Design review of a nanobody against a MazZ domain protein

Target, a dATP/dGTP diphosphohydrolase MazZ domain-containing protein from Gammaproteobacteria: MMREDTYPGLEADDFGGMTPIGNTIRDAWAFGLLPEGETCGGWTLRALQRVHEQVVAVWEDCEYDTARLPAEWRAAHERIHMAAIARALELGWKPEERELPPVPKPGGRD

Starting nanobody: EVQLVESGGGLVQAGGSLRLSCAASGFTDEILVEYWYRQAPGKEREWVAAINLRDGTRYADSVKGRFTISRDNSKNTVYLQMNSLKPEDTAVYYCNVWALSGGSPPEDYWGQGTQVTVSS

Predicted structure:
Amino acid sequence: MMREDTYPGLEADDFGGMTPIGNTIRDAWAFGLLPEGETCGGWTLRALQRVHEQVVAVWEDCEYDTARLPAEWRAAHERIHMAAIARALELGWKPEERELPPVPKPGGRD
Amino acid sequence: EVQLVESGGGLVQAGGSLRLSCAASGFTDEILVEYWYRQAPGKEREWVAAINLRDGTRYADSVKGRFTISRDNSKNTVYLQMNSLKPEDTAVYYCNVWALSGGSPPEDYWGQGTQVTVSS
Repeated sequence: MMREDTYPGLEADDFGGMTPIGNTIRDAWAFGLLPEGETCGGWTLRALQRVHEQVVAVWEDCEYDTARLPAEWRAAHERIHMAAIARALELGWKPEERELPPVPKPGGRD
Repeated sequence: EVQLVESGGGLVQAGGSLRLSCAASGFTDEILVEYWYRQAPGKEREWVAAINLRDGTRYADSVKGRFTISRDNSKNTVYLQMNSLKPEDTAVYYCNVWALSGGSPPEDYWGQGTQVTVSS
């Protein structure tokens, strides 16, 4: 029986989940797709991909604009992501040390 | 609509000082980091300074000790205090904001720039 790759859970992820999977899980909390506090430890990456697809469907319905989310979900999204950012900073996350963005062309839309 | 407006540029003698401002408006999500970049004629745009949402700062080696980045949240404005200016600091200075957006990856936003000219 082959083992399938699994996610170690938000607590074991970089800075408490400052990763694409961590962001998906938190969006899923905000949108009621997962119970808040579910860290997805031991979940297969395939199961997490299905959650990601549900999260993407919500973002597509609002044209990727947080202001277009239903008010309850918008409020939950802000609260959940700000708490995650605060925790990541306590764990030593330094967002200013990310790879610098490509330089855009002057006067263009970015 | 998101807007970033730089101001405070101008002509200054070597050894002088300027304070640049970057006023942010229209953001509906959290700003994670604000950066200053600059671009001199004939050169690629280069990073100068950064400040994160908890006031952690970083500077390029070429400006360390001379430039200070700071933020006034009551005005949604970030500043670059530039002291002991040198002719090689002559450039267009750009504000860059990295902020949460809809979907997973945060996005980058850029201002149009403000000219700083340091004469000898």

The site combined helical surface with a loop running from target W93 to P106. In the starting design, CDR1 and CDR2 reached target T66, M82, I85 and L89, while residues from all three CDRs and the framework lined the loop, including its charged E96, E97 and R98. All structures and binding outcomes here were computed, not measured. Numbering is sequential along each chain, not an antibody scheme. Every change was made to the nanobody and compared with the incumbent, the best design up to that point.

1. The annotation for N52R was strongly affinity-reducing in the prediction. N52, in CDR2, had rested against target E96 and hydrogen-bonded to it. The arginine variant could not be placed on the target with confidence. Although a positive charge might seem suited to a glutamate, arginine was probably too long for a spot where the short amide already reached its partner.

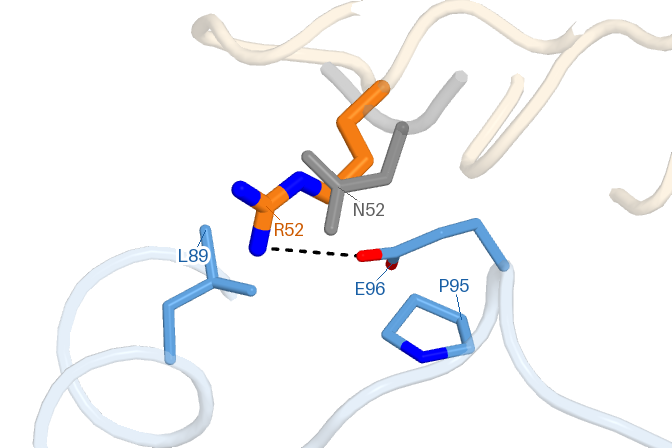
N52R beside target L89, P95 and E96, with the old side chain gray, the new one orange and target residues blue. These views use one predicted model apiece and draw its polar contacts as dashes; the text follows the consensus of the predictions, so the two can differ.

2. When Y35I was introduced into the incumbent, predicted binding declined sharply. The CDR1 tyrosine had hydrogen-bonded to target R98 and lain against both R98 and target L100. No dependable binding mode emerged with isoleucine, which kept hydrophobic character but presumably lacked both the reach of the ring and a polar tip for the arginine.

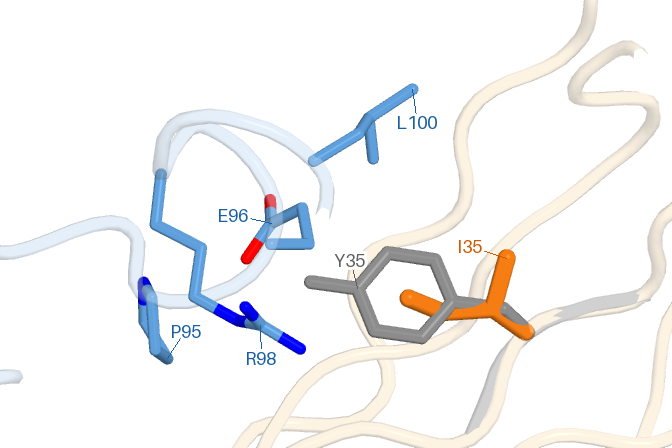
Y35I laid onto the incumbent's pose, with target P95, E96, R98 and L100.

3. Next, E30L was examined, and modelled binding was essentially unaffected. E30, in CDR1, had touched target M82; leucine kept that contact and added target H81. Elsewhere, binder R58 gained a hydrogen bond to the backbone of target E96, and binder L100 met H81. The added contacts brought no clear benefit, suggesting that this position tolerated either a charged or a hydrophobic side chain. E30 was retained.

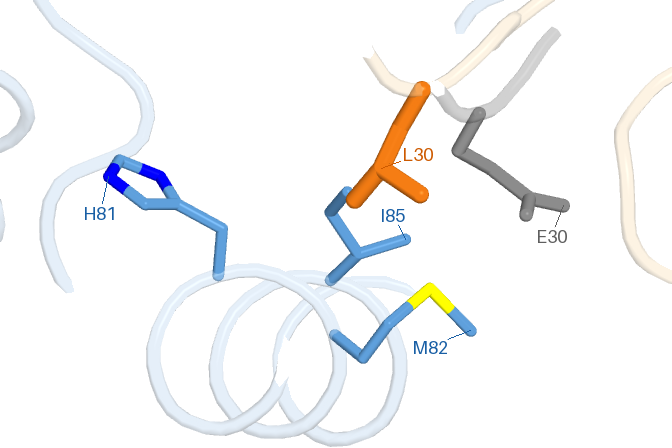
E30L next to target H81, M82 and I85.

4. R58S was annotated as a large loss of predicted affinity. The CDR2 arginine had lain along target E96 and E97, and the serine variant had no reliable placement. Shortening the side chain probably removed both contact surface and a positive charge that complemented the acidic pair.

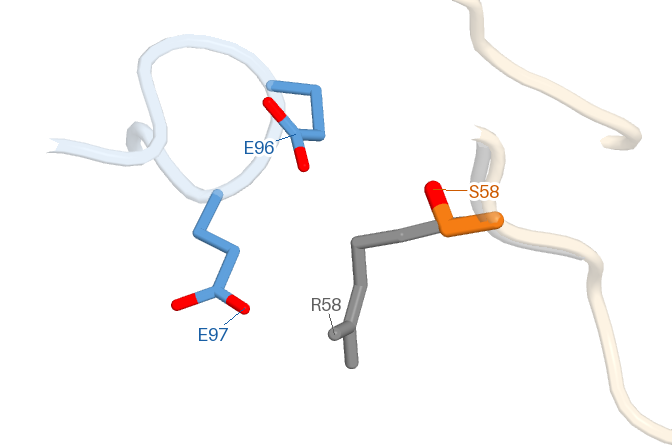
R58S superimposed on the incumbent's pose, with target E96 and E97.

5. With W98F in the incumbent, computed binding fell steeply. Binder W98, in CDR3, had sat against target R98, and the phenylalanine complex was too uncertain to interpret. Aromatic character alone was apparently insufficient. The larger, more electron-rich indole generally makes a better partner for arginine, and it may also have supported the nanobody's own loop.

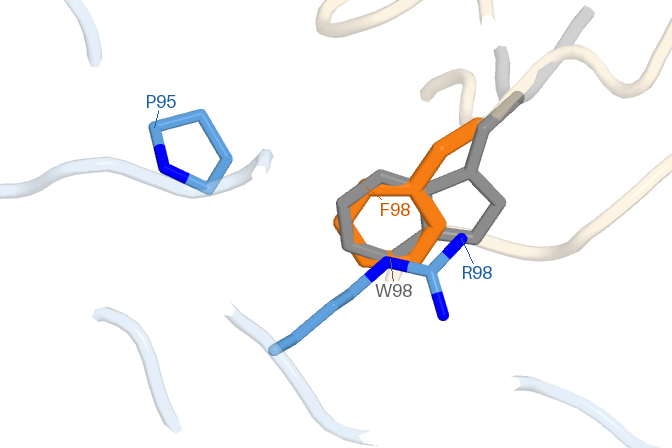
W98F near target P95 and R98.

6. The change D108V was examined, and predicted binding was greatly diminished. D108, in CDR3, had formed a salt bridge with target R98 and contacted target P101. Valine gave no trustworthy complex. Though similar in size, it could not pair with the arginine, which pointed to the carboxylate as the important feature.

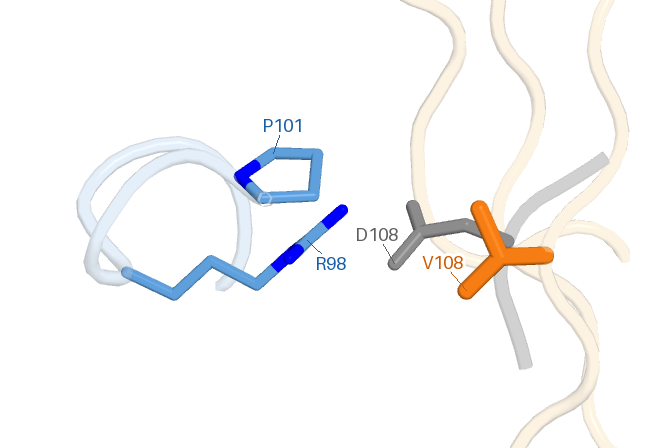
D108V laid onto the incumbent's pose, with target R98 and P101.

7. For L53Q, the predicted annotation was affinity-reducing. L53, in CDR2, had nestled against target I85 and L89, a hydrophobic patch on a helix. The glutamine variant's position on the target was uncertain. A polar amide likely suited this patch poorly, since it would give up water without finding a hydrogen-bond partner on those side chains.

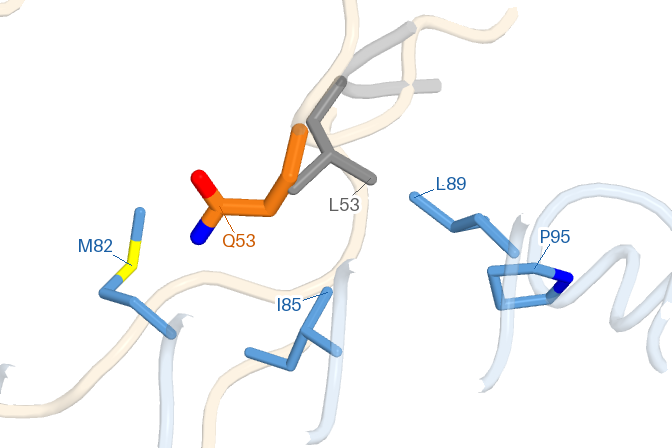
L53Q among target M82, I85, L89 and P95.

8. When L53D was introduced, modelled binding dropped heavily. The leucine's contacts with target I85 and L89 again gave way to an unresolved binding mode. Aspartate is shorter than glutamine and carries a charge that is costly to bury, which could explain the larger penalty. Both variants suggested a need for nonpolar bulk here.

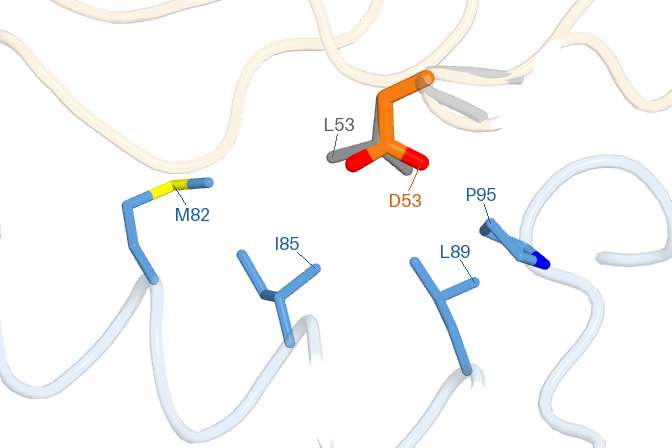
L53D superimposed on the incumbent's pose, with target M82, I85, L89 and P95.

9. G103N was examined next, and computed binding was diminished. Binder G103, in CDR3, had only grazed target W59 and Y64, and the asparagine variant was not confidently placed. Such faint contacts did not explain the loss. The loop may have needed glycine's backbone freedom, or lacked room for a side chain.

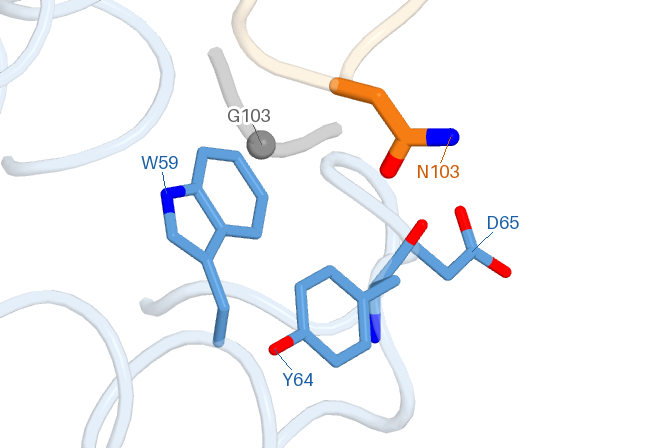
G103N near target W59, Y64 and D65.

10. The annotation for L32P was a severe reduction in expected affinity. L32, in CDR1, had made only marginal contact with target I85 and P95, yet proline left no convincing complex. The cause may have been structural: proline restricts the backbone and removes its amide hydrogen, which could have displaced neighbouring binder V33 and Y35 from the target loop.

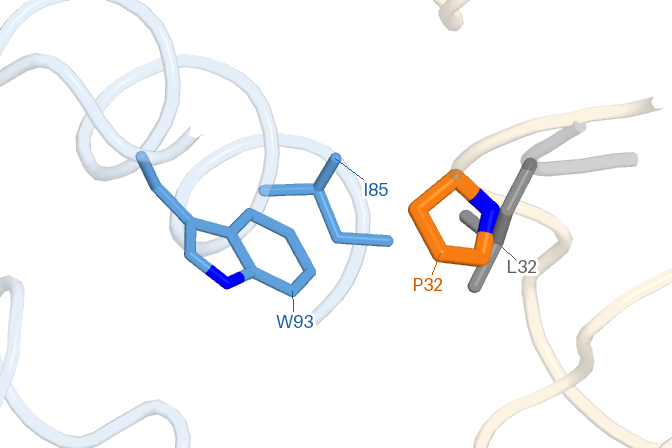
L32P beside target I85 and W93.

11. Introducing D108P into the incumbent made predicted binding decline steeply. The aspartate had bridged to target R98 and touched target P101, whereas the proline variant had no dependable fit. Like valine, proline removed the charge, and it may also have strained the base of CDR3.

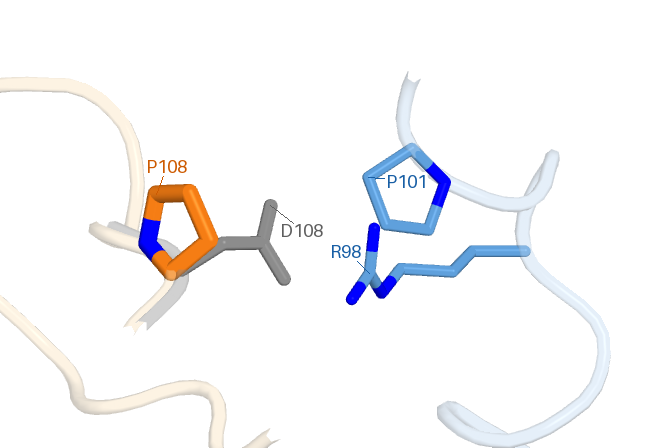
D108P laid onto the incumbent's pose, with target R98 and P101.

12. On examination, S104F diminished modelled binding. Binder S104, in CDR3, had been at the edge of contact with target N23 and D27. Phenylalanine settled against N23, but framework W47 lost its contact with target L100. A bulky ring in this polar area may have shifted the nanobody, gaining local contact at the expense of packing elsewhere.

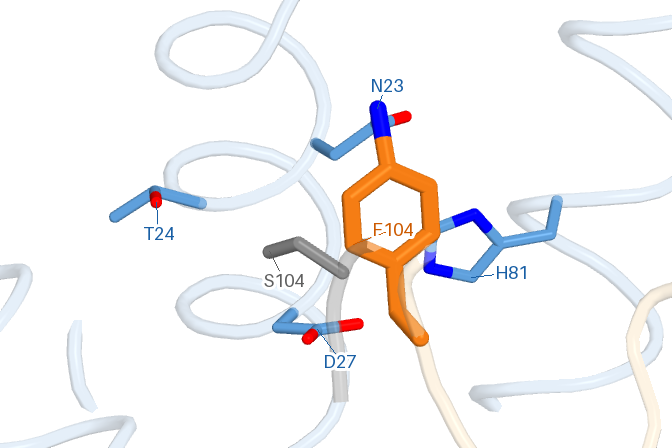
S104F with target N23, T24, D27 and H81.

13. D29N was annotated as roughly affinity-neutral in the model. D29, in CDR1, had leaned on target T66. Asparagine preserved that contact and added a hydrogen bond to T66, while binder L100 picked up target I85. The negative charge seemed dispensable, and the new bond may merely have replaced one to water. D29 stayed in the incumbent.

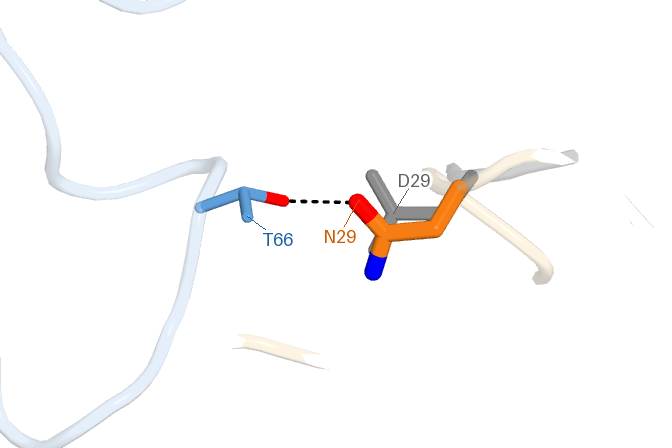
D29N next to target T66.

14. When L32E was introduced, computed binding declined sharply. In place of the leucine's light touch on target I85 and P95, the prediction offered no reliable arrangement. Glutamate would have put a charge in nonpolar surroundings. Together with L32P, this suggested that the leucine mattered more than its sparse contacts implied, perhaps by holding CDR1 in shape.

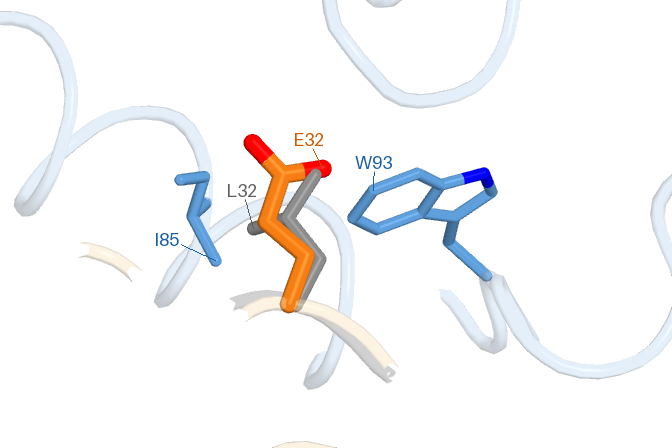
L32E superimposed on the incumbent's pose, with target I85 and W93.

15. G56R was then examined, and predicted binding was enhanced. G56, in CDR2, had scarcely reached target E96. Arginine lay against that glutamate and formed a salt bridge with it, and binder R58 gained a hydrogen bond to the E96 backbone. That bond had also appeared with E30L without benefit, so the arginine's own contacts were the likelier cause. Unlike N52R, this change added a partner for E96 without sacrificing one. The G56R variant became the incumbent.

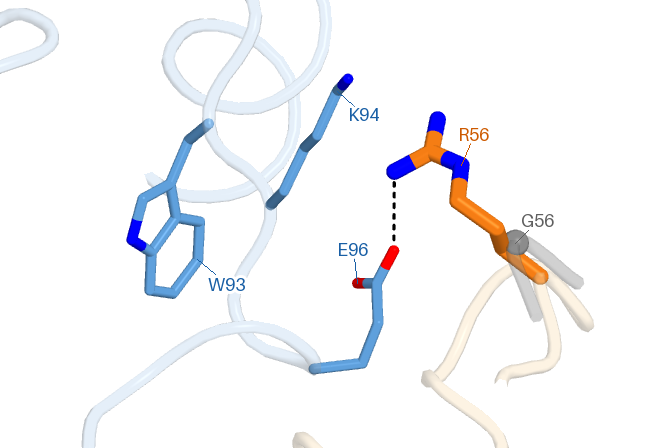
G56R beside target W93, K94 and E96.

16. The annotation for D108P, now on the G56R background, was strongly affinity-reducing by prediction. D108 had still been paired with target R98 and in contact with target P101, and proline again left the complex undefined. The added salt bridge at target E96 apparently could not compensate for removing the one at R98.

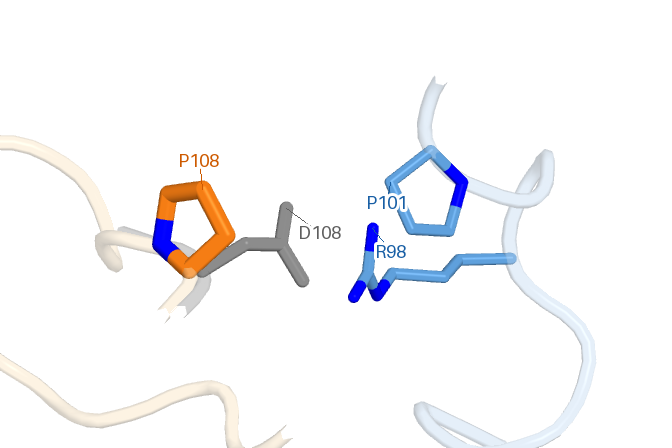
D108P laid onto the G56R incumbent's pose, with target R98 and P101.

17. With Y35D introduced into the incumbent, expected binding declined. Aspartate replaced the tyrosine's hydrogen bond to target R98 with a salt bridge, and binder N96 also gained a hydrogen bond to R98. However, the ring's packing against R98 and target L100 disappeared. Taken with Y35I, this suggested that neither charge nor a smaller hydrophobic group could replace tyrosine's combination of broad surface and hydroxyl.

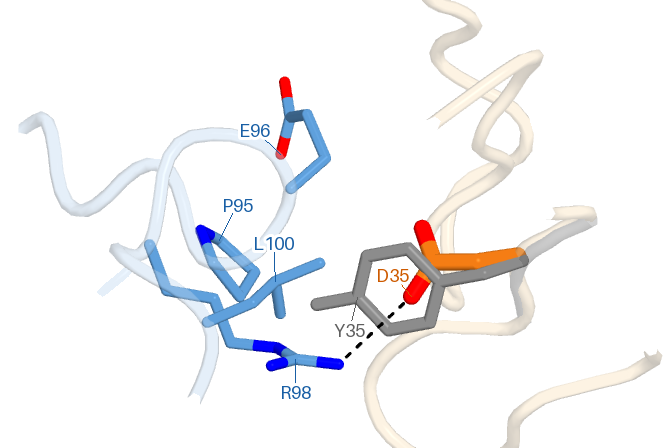
Y35D with target P95, E96, R98 and L100.

18. D108G was examined, and modelled binding was much diminished. Glycine removed the side chain that had engaged target R98 and P101, and no credible complex remained. Valine, proline and glycine differ widely in shape and flexibility, so their shared lack of a carboxylate was the simplest explanation for their similar results.

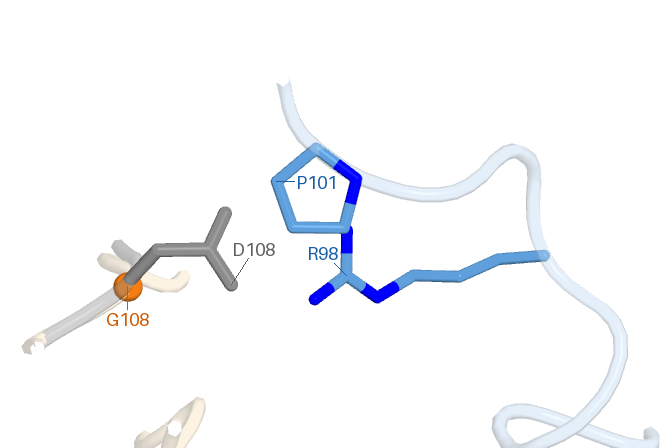
D108G superimposed on the incumbent's pose, with target R98 and P101.

19. For P105D, the annotation was strongly affinity-enhancing in the prediction. Binder P105, in CDR3, had made no consistent contact with the target, whereas aspartate hydrogen-bonded to target N23. Neighbouring binder S104 came to rest against N23 and hydrogen-bonded to target D27. Framework Y37 gained contact with target V103, although binder W98 lost target P95. Removing proline may have freed CDR3 to settle on this polar helical surface, so the benefit could have come from both the backbone and the new side chain. This variant became the incumbent.

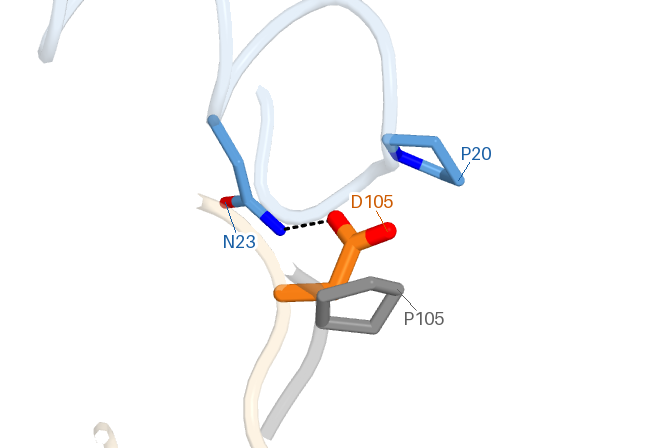
P105D near target P20 and N23.

The best design overall was G56R+P105D, which was predicted to bind far better than the start and had a confidently modelled interface.

Final nanobody: EVQLVESGGGLVQAGGSLRLSCAASGFTDEILVEYWYRQAPGKEREWVAAINLRDRTRYADSVKGRFTISRDNSKNTVYLQMNSLKPEDTAVYYCNVWALSGGSDPEDYWGQGTQVTVSS

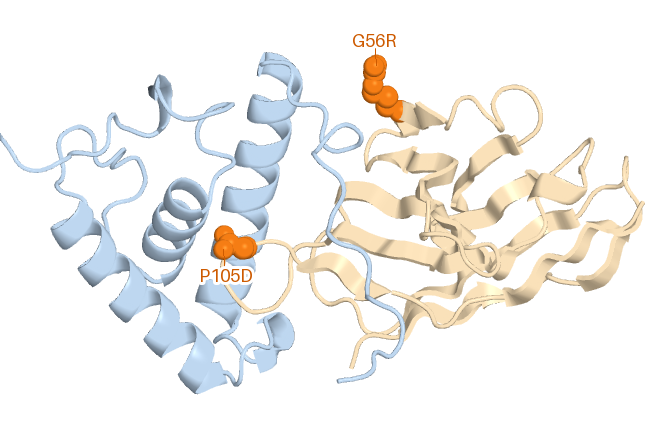
The whole final complex, with the target pale blue, the nanobody pale orange and the side chains that differ from the start as orange spheres.

The predictions favored a binder built around the target's E96 to R98 stretch. Target R98 was best served by a tyrosine at binder position 35, a tryptophan at 98 and an aspartate at 108, combining aromatic packing, hydrogen bonding and opposite charge. Target E96 and E97 favored a short amide at binder 52 and long, positive side chains at 56 and 58. In the final model, R56 formed salt bridges with both glutamates, though it also lay close to the like-charged target K94.

On the helices, the models preferred leucines at binder 32 and 53 facing target I85 and L89, and small polar residues at binder 104 and 105 to hydrogen-bond with target N23, D27 and W59. Binder V33, Y37, R45, W47, R54 and W110 also contacted the target but were never varied, so their importance remained untested. Binder 29 and 30 each tolerated the substitution tried.

The predictions argued against polar or charged residues at binder 53, proline or glutamate at 32, arginine at 52, serine at 58, asparagine in place of G103, a bulky ring at 104, and above all shrinking or neutralizing the side chains around target R98. The computed gains came from giving weakly engaged positions a complementary polar or charged side chain while leaving those core residues in place.